# Tuning a nanobody against a Bacillaceae ester cyclase

The starting design was a 118-residue nanobody set against the strands and neighbouring loops of an ester cyclase from Bacillaceae. All structures and binding effects here are computed, and none was measured.

Target sequence: MSYKEIVQRFHDEVLNERKYENTSEFVSPQFVFCSNNSPASEGMESFRKYMSVFQDGFPDLTFETLHMAEEGDVVYLYWKGSGNNTASLMGMPPTNKYVEIQGISLFELDQGKIKMNRVVFNTVDMFQQLGVNPPQL

Starting nanobody: EVQLVESGGGLVQAGGSLRLSCAASGSISSRLQMRWYRQAPGKQRELVASISRGGRTNYVDSVKGRFTISRDNAENTLYLQMNSLKPEDTAVYYCWDSEGTRLTRGYWGQGTQVTVSS

In silico complex, binder last:
């Protein structure tokens, strides 16, 4: 199974279908995760907590693959995520708004397992679609 | 490329039932997500229900227990069974399809009017 196929199945089965019980098939025990410029978090438990913020607030959240490229042990995934904010998000009441964003994820694999995932996406765009002001710095 | 055609709308008395259909021009078996939305006059288009390729469903609270989303991959059709209809369910209902190809956008149908009289 190619590294692109492993990444595609991870997205489809774990993220889109919520089959987190299958995580060990795809992910290394030494897995680390990083979102935008945040410090890396260790383990699938940290990743699951990160994803639950979005999957809880957008129960129908779905990631569609737009393009994927593989170079050596690295897979780049250009994706579109869409969902409806029909449940509480970060403690806020649902807005009931449709959100559609694009992002790029970098995956580094070792011996057929994902050992690192970095996700970059436009959070300002997400807040604007929700009708909530983005944080000021 | 994919076309979606909604049907099954109409005028119904409160407490009645309707079954909406959304016929797709192509295969839906690979579609990652399909959804029904509705838009009442003067309001934003809002999600009603969704169904994933694996059959995982979600409903907004206002329709839980009354509406059922389903998909028939052999007939390339999405359904919304609407029971115990209320006047506040009056809206144009739209089908949405994620289309599971690499470079696609989701597709919208043209909508079907549901009017629930008291």
């Amino acid at each position: 199974m190619s590294y692109k196929e492993i990444v595609q199945r991870f997205h489809d089965e774990v993220l889109n279908e919520r089959k987190y019980e299958n995580t060990s098939e795809f992910v290394s025990p030494q897995f680390v995760f990083c979102s935008n410029n945040s410090p890396a978090s260790e383990g699938m438990e940290s990743f699951r907590k990160y994803m639950s913020v979005f999957q809880d607030g957008f129960p129908d959240l779905t990631f569609e693959t737009l393009h994927m490229a593989e170079e050596g042990d690295v897979v780049y995934l250009y994706w579109k995520g869409s969902g409806n904010n029909t449940a509480s998000l970060m403690g806020m009441p649902p807005t009931n708004k449709y959100v559609e964003i694009q992002g790029i994820s970098l995956f580094e694999l070792d011996q057929g397992k994902i050992k690192m995932n970095r996700v970059v996406f436009n959070t300002v765009d997400m807040f604007q679609q929700l009708g909530v002001n983005p944080p000021q710095l | 490329e994919v076309q979606l055609v909604e049907s099954g709308g109409g005028l119904v008395q409160a407490g009645g039932s309707l079954r909406l259909s959304c016929a797709a021009s192509g295969s839906i078996s690979s579609r990652l997500q399909m959804r029904w939305y509705r838009q009442a006059p003067g309001k934003q288009r809002e999600l009603v229900a969704s169904i994933s390729r694996g059959g995982r469903t979600n409903y907004v609270d206002s329709v839980k227990g009354r509406f059922t989303i389903s998909r028939d991959n052999a007939e390339n059709t999405l359904y919304l069974q609407m029971n115990s209809l209320k006047p506040e369910d009056t809206a144009v209902y739209y089908c949405w399809d994620s289309e599971g190809t690499r470079l696609t956008r989701g597709y919208w149908g043209q909508g079907t009017q549901v009017t629930v009289s008291s």

Numbering runs sequentially along each chain, with no antibody scheme. In CDR1, L32 and Q33 lay against target T62, and R35 formed a salt bridge with target D60. CDR2 reached the target's D12, N16, E17, R18 and P59. Framework residues Y37, L47 and V60 covered target N84 and T86, while the backbone of T104 in CDR3 hydrogen-bonded to target K80.

Every change below was made in the nanobody, on the best design so far, which I call the incumbent.

## The CDR1 and CDR2 contacts, with changes in CDR3

With R35Q, binding was expected to decrease relative to the starting design. Besides its salt bridge, the arginine had hydrogen-bonded to the backbone of target D60 and to target S82. Glutamine is shorter and neutral, so it probably could not replace that network. The variant had no reliable pose and was dropped.

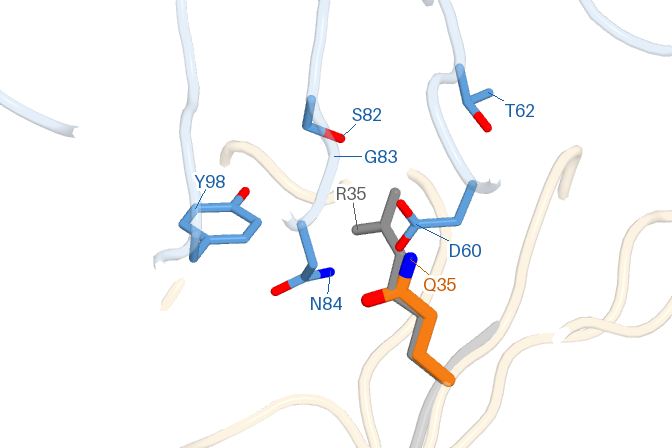
R35Q laid onto the earlier pose near target D60 and S82, with the old side chain gray, the new one orange and target residues blue. Each close-up shows one of several predicted models, with close polar atoms joined by dashes; only those that persist from model to model count as bonds in the text.

When R53K+S98P was introduced, the predicted complex was weaker, and the starting design stayed. R53 in CDR2 had paired with target D12, while S98 in CDR3 only grazed target E64. Lysine keeps the charge and proline restricts the backbone, but without a dependable pose I could not blame either.

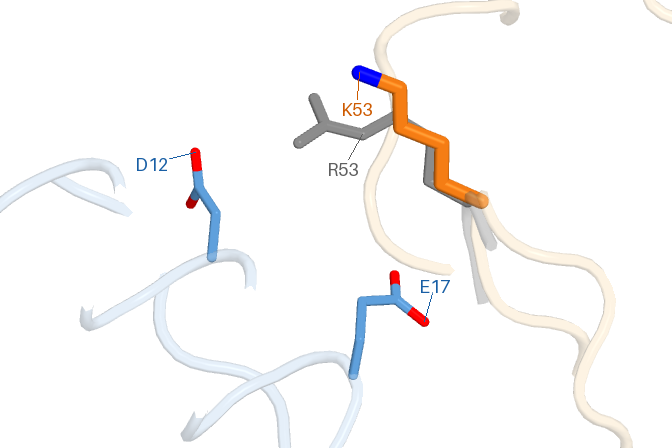
R53K laid onto the earlier pose, beside target D12 and E17.

S52T+R53K was predicted to come out ahead, and it became the incumbent. Threonine kept the hydroxyl and its hydrogen bond to target E17. K53 gave up the D12 salt bridge and just brushed E17. Elsewhere, binder Q33 gained packing on target D60, and R35 lost a hydrogen bond to target S82. These contacts do not explain the gain, though lysine at 53 was evidently acceptable here.

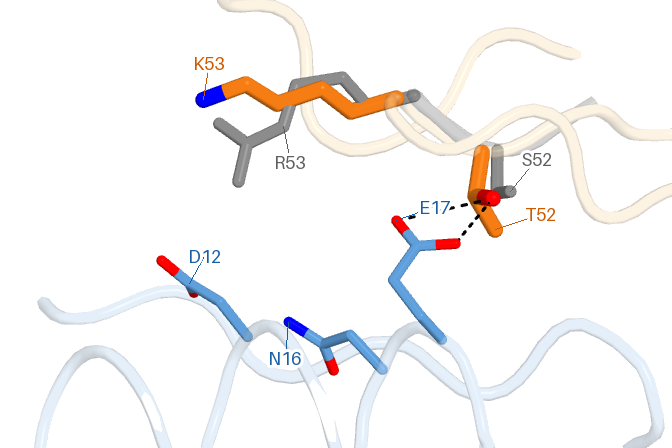
S52T+R53K with target D12, N16 and E17.

Applied to that incumbent, R56A+R102N strongly disfavored predicted binding and was discarded. R56 in CDR2 had hydrogen-bonded to the backbone of target N16 and P59 and packed on R18, despite their like charges. R102 in CDR3 had packed on target L66 and bonded to its backbone. No credible pose emerged, plausibly because two long side chains were shortened at once.

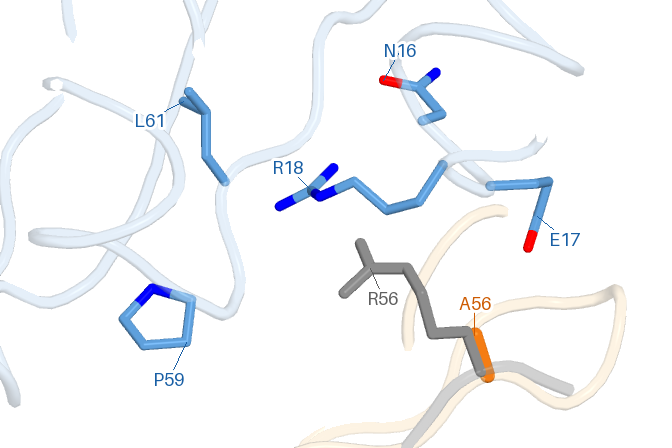
R56A laid onto the earlier pose, near target N16, R18 and P59.

For Q33E+R35W+T101G, predicted affinity was far lower than the incumbent's, and the design was dropped. Q33 had hydrogen-bonded to target T62 and the D60 backbone, R35 had paired with D60, and T101 in CDR3 had hardly met target K80. The variant could not be placed with confidence. Removing a positive charge and adding a negative one beside an aspartate is a likely cause, though no change was isolated.

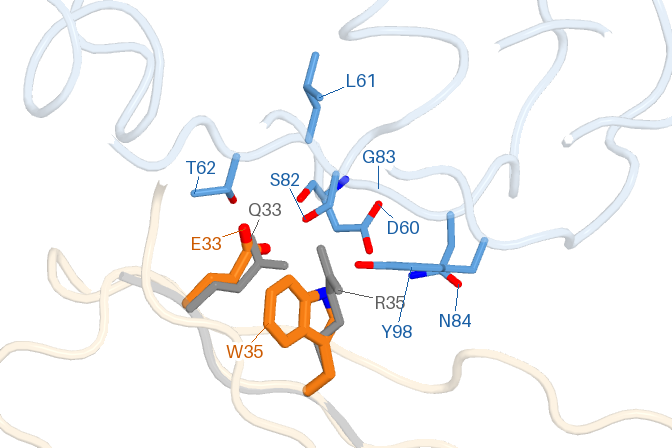
R35W and Q33E laid onto the earlier pose, around target D60, T62 and S82.

## Along the target's strands

With L103G, binding was expected to increase, and the change was kept. This CDR3 leucine had made no lasting contact, and glycine only grazed target E100. So little new contact hardly accounts for the gain. My inference is that glycine let the loop take a shape better suited to the strand.

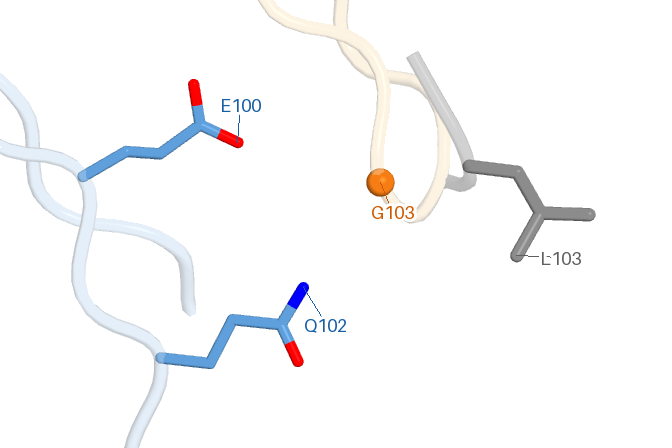
L103G beside target E100 and Q102.

When L32T+Q33M was introduced, the modelled complex was tighter, giving a new incumbent. T32 packed on target E64 as leucine had. M33 lost glutamine's hydrogen bonds but still packed on target D60 and T62, so a flexible nonpolar side chain could apparently serve there. Binder R35 regained its bonds to target S82 and K53 bridged to target D12, while binder V60 left target T86. The benefit may have been partly indirect, and it belongs to the pair.

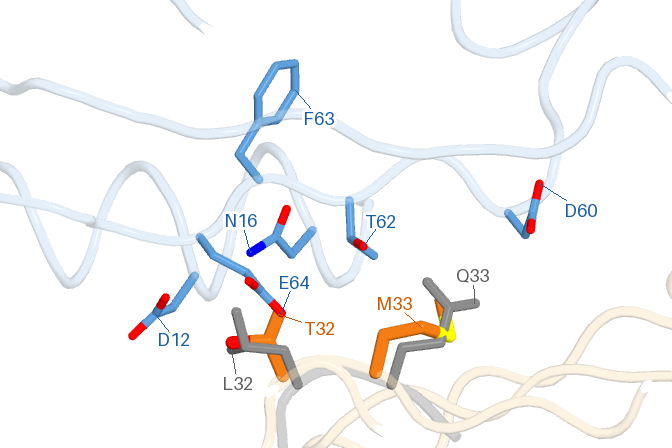
L32T+Q33M with target D60, T62 and E64.

W96N+E99S+R102P, all in CDR3, was predicted to finish ahead of the incumbent and replaced it. N96 gave up tryptophan's packing on target Y98, and S99 lightly touched target E64 and K80, where glutamate had grazed only E64. R102 had no stable contact by this point, whereas P102 packed on target L66, K80 and Q102.

The backbones of binder S98 and G103 also gained hydrogen bonds to target K80 and E100 respectively, though S98 lost its bond to target E64 and R35 its bonds to target S82. Proline may have both filled a surface patch and set the loop's shape, but the three changes share the credit.

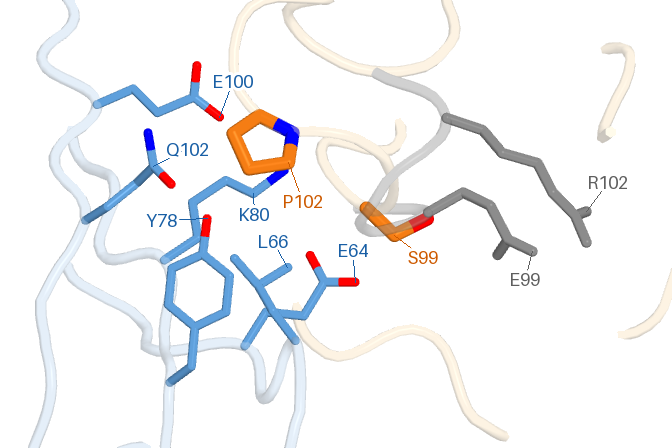
R102P and E99S near target E64, L66, K80 and Q102, with the old binder laid onto the new pose.

## CDR2 and the CDR3 loop

Applied to the new incumbent, T52S+N58A in CDR2 was neutral for predicted binding and was not adopted. Serine kept the hydrogen bond to target E17, and alanine packed on target P59 as asparagine had. With both contacts preserved, the extra methyl at 52 and the amide at 58 seemed dispensable.

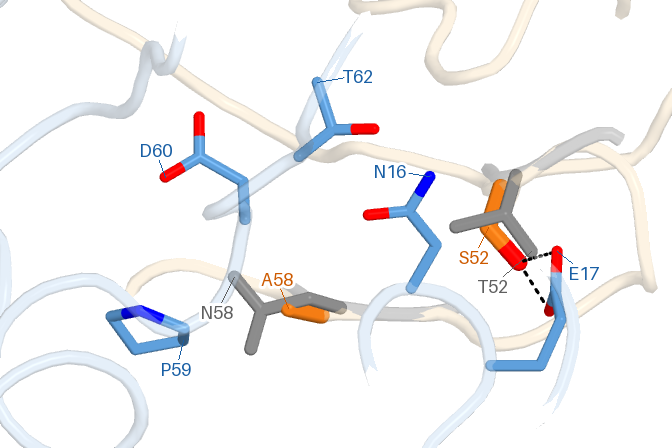
T52S+N58A with target E17 and P59.

For G54F+G100T+P102L, predicted affinity was lower, so the incumbent stood. F54 in CDR2 kept its backbone hydrogen bond to target E17 and added packing there. T100, however, lost the backbone bonds that glycine had made to target E64 and K80, and L102 retained target L66 and Q102 but not K80. The looser CDR3 fit probably outweighed the added packing.

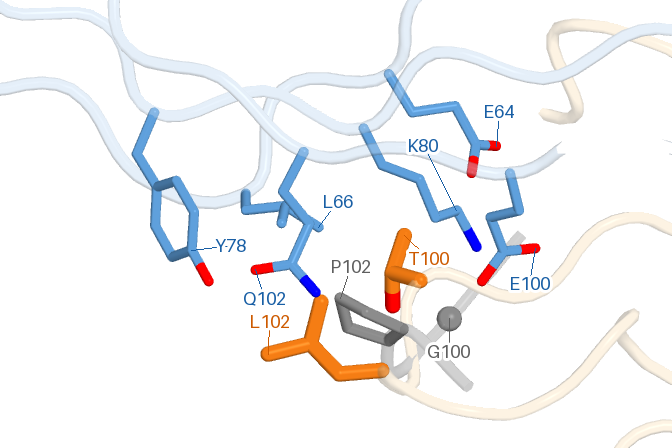
P102L and G100T among target E64, L66, K80 and Q102.

With N58A alone, binding was expected to stay level, and the incumbent was retained. Alanine again packed on target P59, suggesting that a methyl group was enough for this contact. Binder L47 and V60 picked up packing on target T86 with no evident benefit.

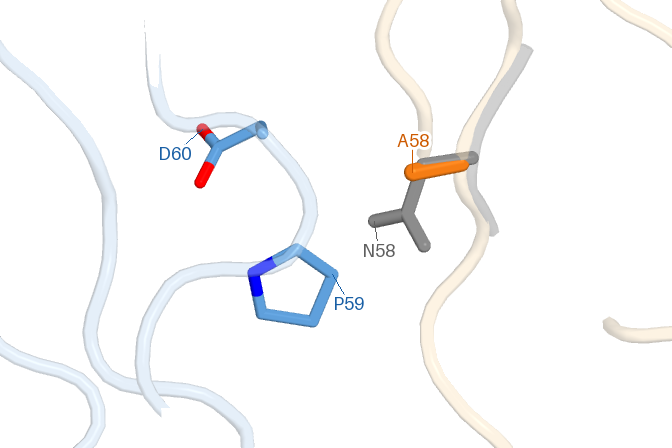
N58A beside target P59 and D60.

When T52L+R56K was introduced, the predicted complex was weaker, and the pair was dropped. L52 traded the hydrogen bond to target E17 for packing on N16 and E17. K56 still lay against target E17 and R18, near the latter's like charge, but lacked arginine's bonds to the N16 and P59 backbone. Binder K53 also lost its bridge to target D12. This polar patch appeared to want hydrogen-bond donors that could reach it, more than bulk or charge alone.

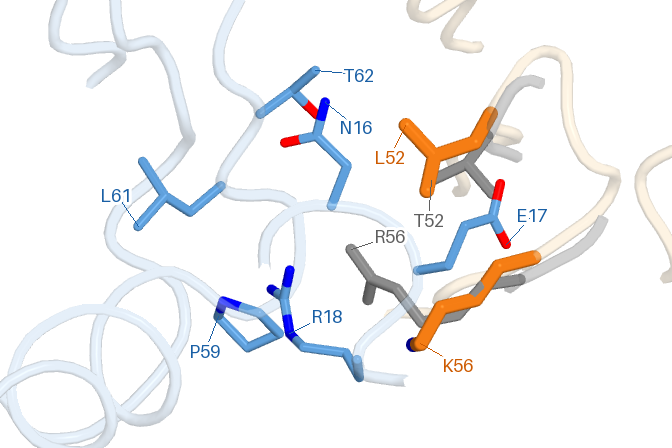
R56K and T52L with target N16, E17, R18 and P59.

K53R+P102G+R105F was predicted to fall behind the incumbent and was set aside. R53 kept the salt bridge to target D12, and F105 in CDR3 packed on target Y98 as arginine had. G102 lost proline's packing on target L66, K80 and Q102, and neighbouring G103 lost its bond to target E100. That makes 102 the likeliest culprit, since glycine offers neither a ring nor rigidity.

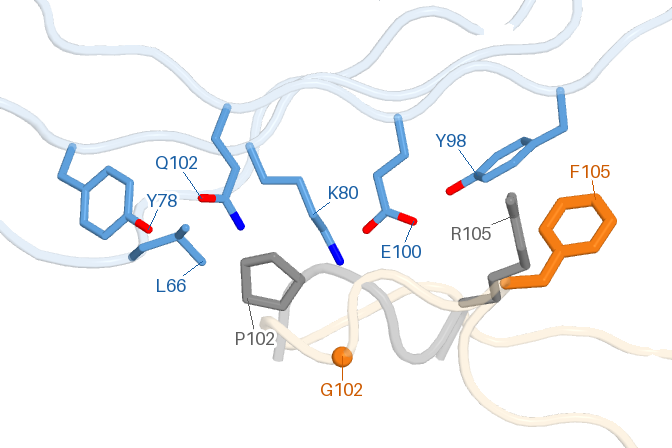
P102G and R105F with target L66, K80, Y98 and Q102.

## Around target D60, T62 and K80

Applied to the incumbent, R35Y strongly disfavored predicted binding and was rejected. The salt bridge and backbone hydrogen bond to target D60 disappeared, and tyrosine only skimmed target D60, S82, N84 and Y98. Binder G100 also lost its bond to target E64. Together with the glutamine result, this pointed to a need for arginine's charge and reach.

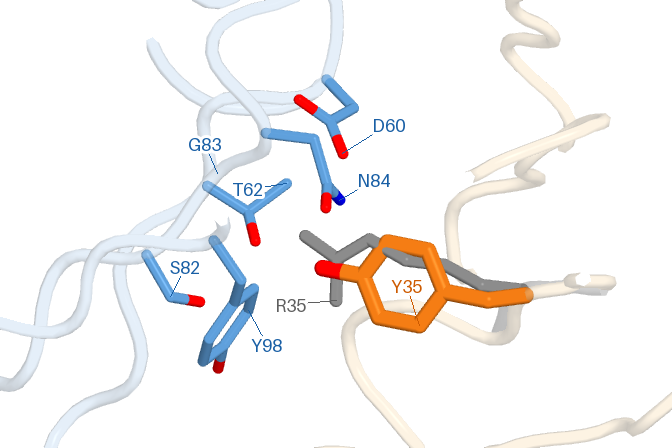
R35Y among target D60, S82, N84 and Y98.

For N58A+S98P, predicted affinity was similar to that of the incumbent, which stayed. A58 packed on target P59 as before. P98 preserved serine's backbone hydrogen bond to target K80, presumably through the carbonyl, which proline retains. Binder R35 also recovered its bonds to target S82. S98P had earlier been part of a losing pair, so its effect may depend on the surrounding sequence.

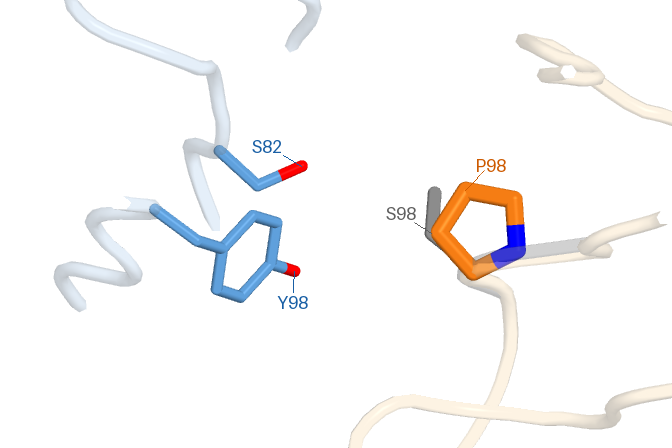
S98P near target S82 and Y98.

With T32I+G54W+P102D, binding was expected to decrease, and nothing was carried forward. I32 added target E64 to the packing on T62. W54 packed on target D12 and E17, but its backbone bond to E17 and K53's bridge to D12 were gone. D102 lost proline's packing and merely grazed target E100, a like charge, while binder G103 lost its bond to that residue. Damage in either CDR2 or CDR3 could account for the result.

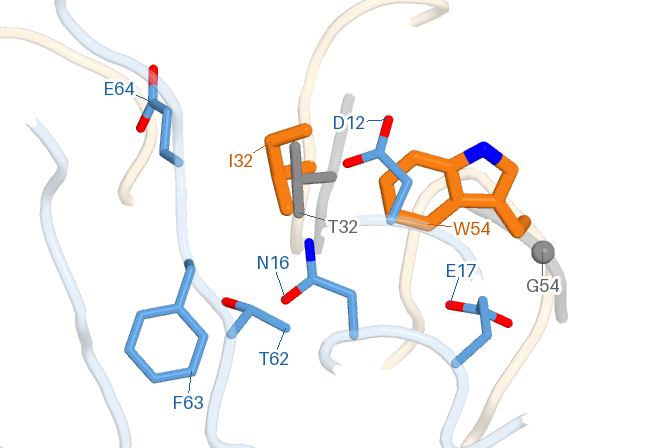
T32I and G54W with target D12, E17, T62 and E64.

When G100H+R105W was introduced, the modelled complex was weaker, and the incumbent held. Neither new side chain found a lasting contact. The backbone bonds from position 100 to target E64 and K80 went, as did the packing of 105 on target Y98. Even the unchanged P102 came off its patch, suggesting that the added bulk had displaced the loop.

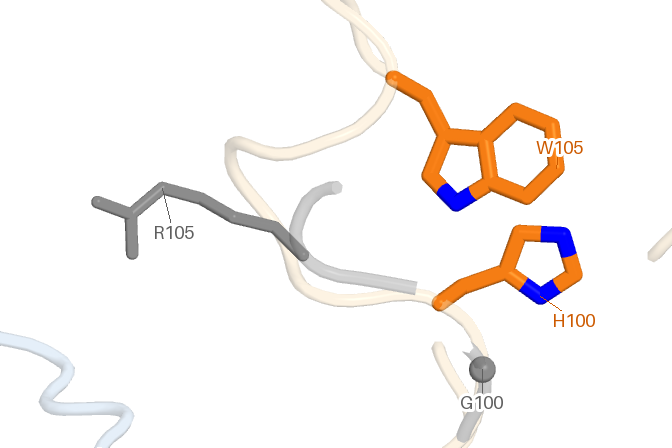
G100H+R105W, with the old binder laid onto the new pose and no target residue close enough to draw.

S98N+P102L+G103L was predicted to come out behind the incumbent and was not kept. N98 retained the backbone bond to target K80 and added a hydrogen bond to target Y98. L102 packed on target L66 and Y78 and bonded to Q102 through its backbone, but left K80. L103 lost glycine's bond to target E100, and binder G100 lost its bond to K80. The new contacts apparently did not make up for those lost, consistent with the earlier preference for glycine at 103.

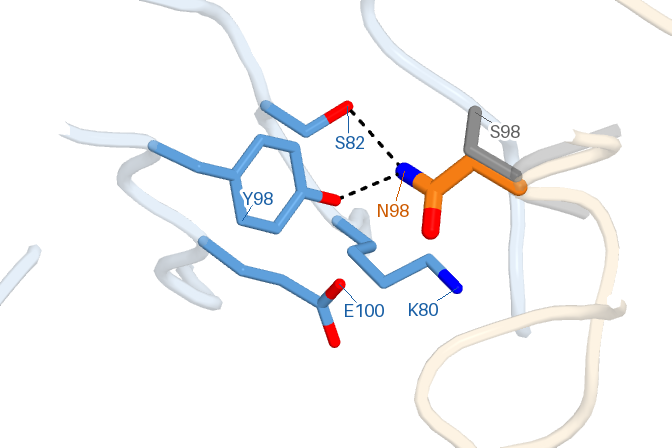
S98N with target K80, S82, Y98 and E100.

## The whole interface

The best design was the incumbent established by W96N+E99S+R102P, which also carried L32T+Q33M+S52T+R53K+L103G. It had a confidently modelled interface and was predicted to bind far better than the start.

Final nanobody: EVQLVESGGGLVQAGGSLRLSCAASGSISSRTMMRWYRQAPGKQRELVASITKGGRTNYVDSVKGRFTISRDNAENTLYLQMNSLKPEDTAVYYCNDSSGTPGTRGYWGQGTQVTVSS

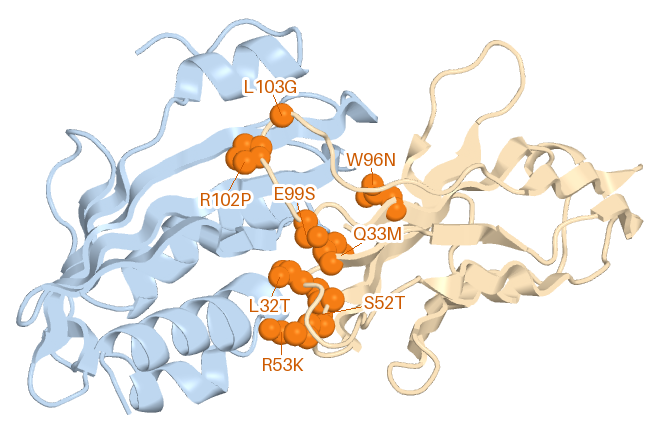
The final complex, with the target pale blue, the binder pale orange and side chains that differ from the start as orange spheres.

The predictions favor arginine at binder position 35, paired with target D60. This was the clearest preference, since glutamine and tyrosine each lost as single changes. Nearby, T32 and M33 were favored together for packing around target T62.

In CDR2, they favor a small hydroxyl side chain at 52 and glycine at 54 for hydrogen bonds to target E17, a positive charge at 53 near target D12, and arginine at 56 to reach the target's N16 and P59 backbone. That evidence came from combined changes. Position 58 accepted alanine as readily as asparagine.

In CDR3, they favor proline at 102 against target L66, K80 and Q102, with glycines at 100 and 103 whose backbones can bond to target E64, K80 and E100. Only the glycine at 103 was tested alone, but every design that replaced one of these three in the incumbent fared worse.

What the predictions disfavor is neutralizing position 35, shortening 56, putting bulky side chains on the loop glycines, and trading the CDR2 hydrogen bonds for hydrophobic packing.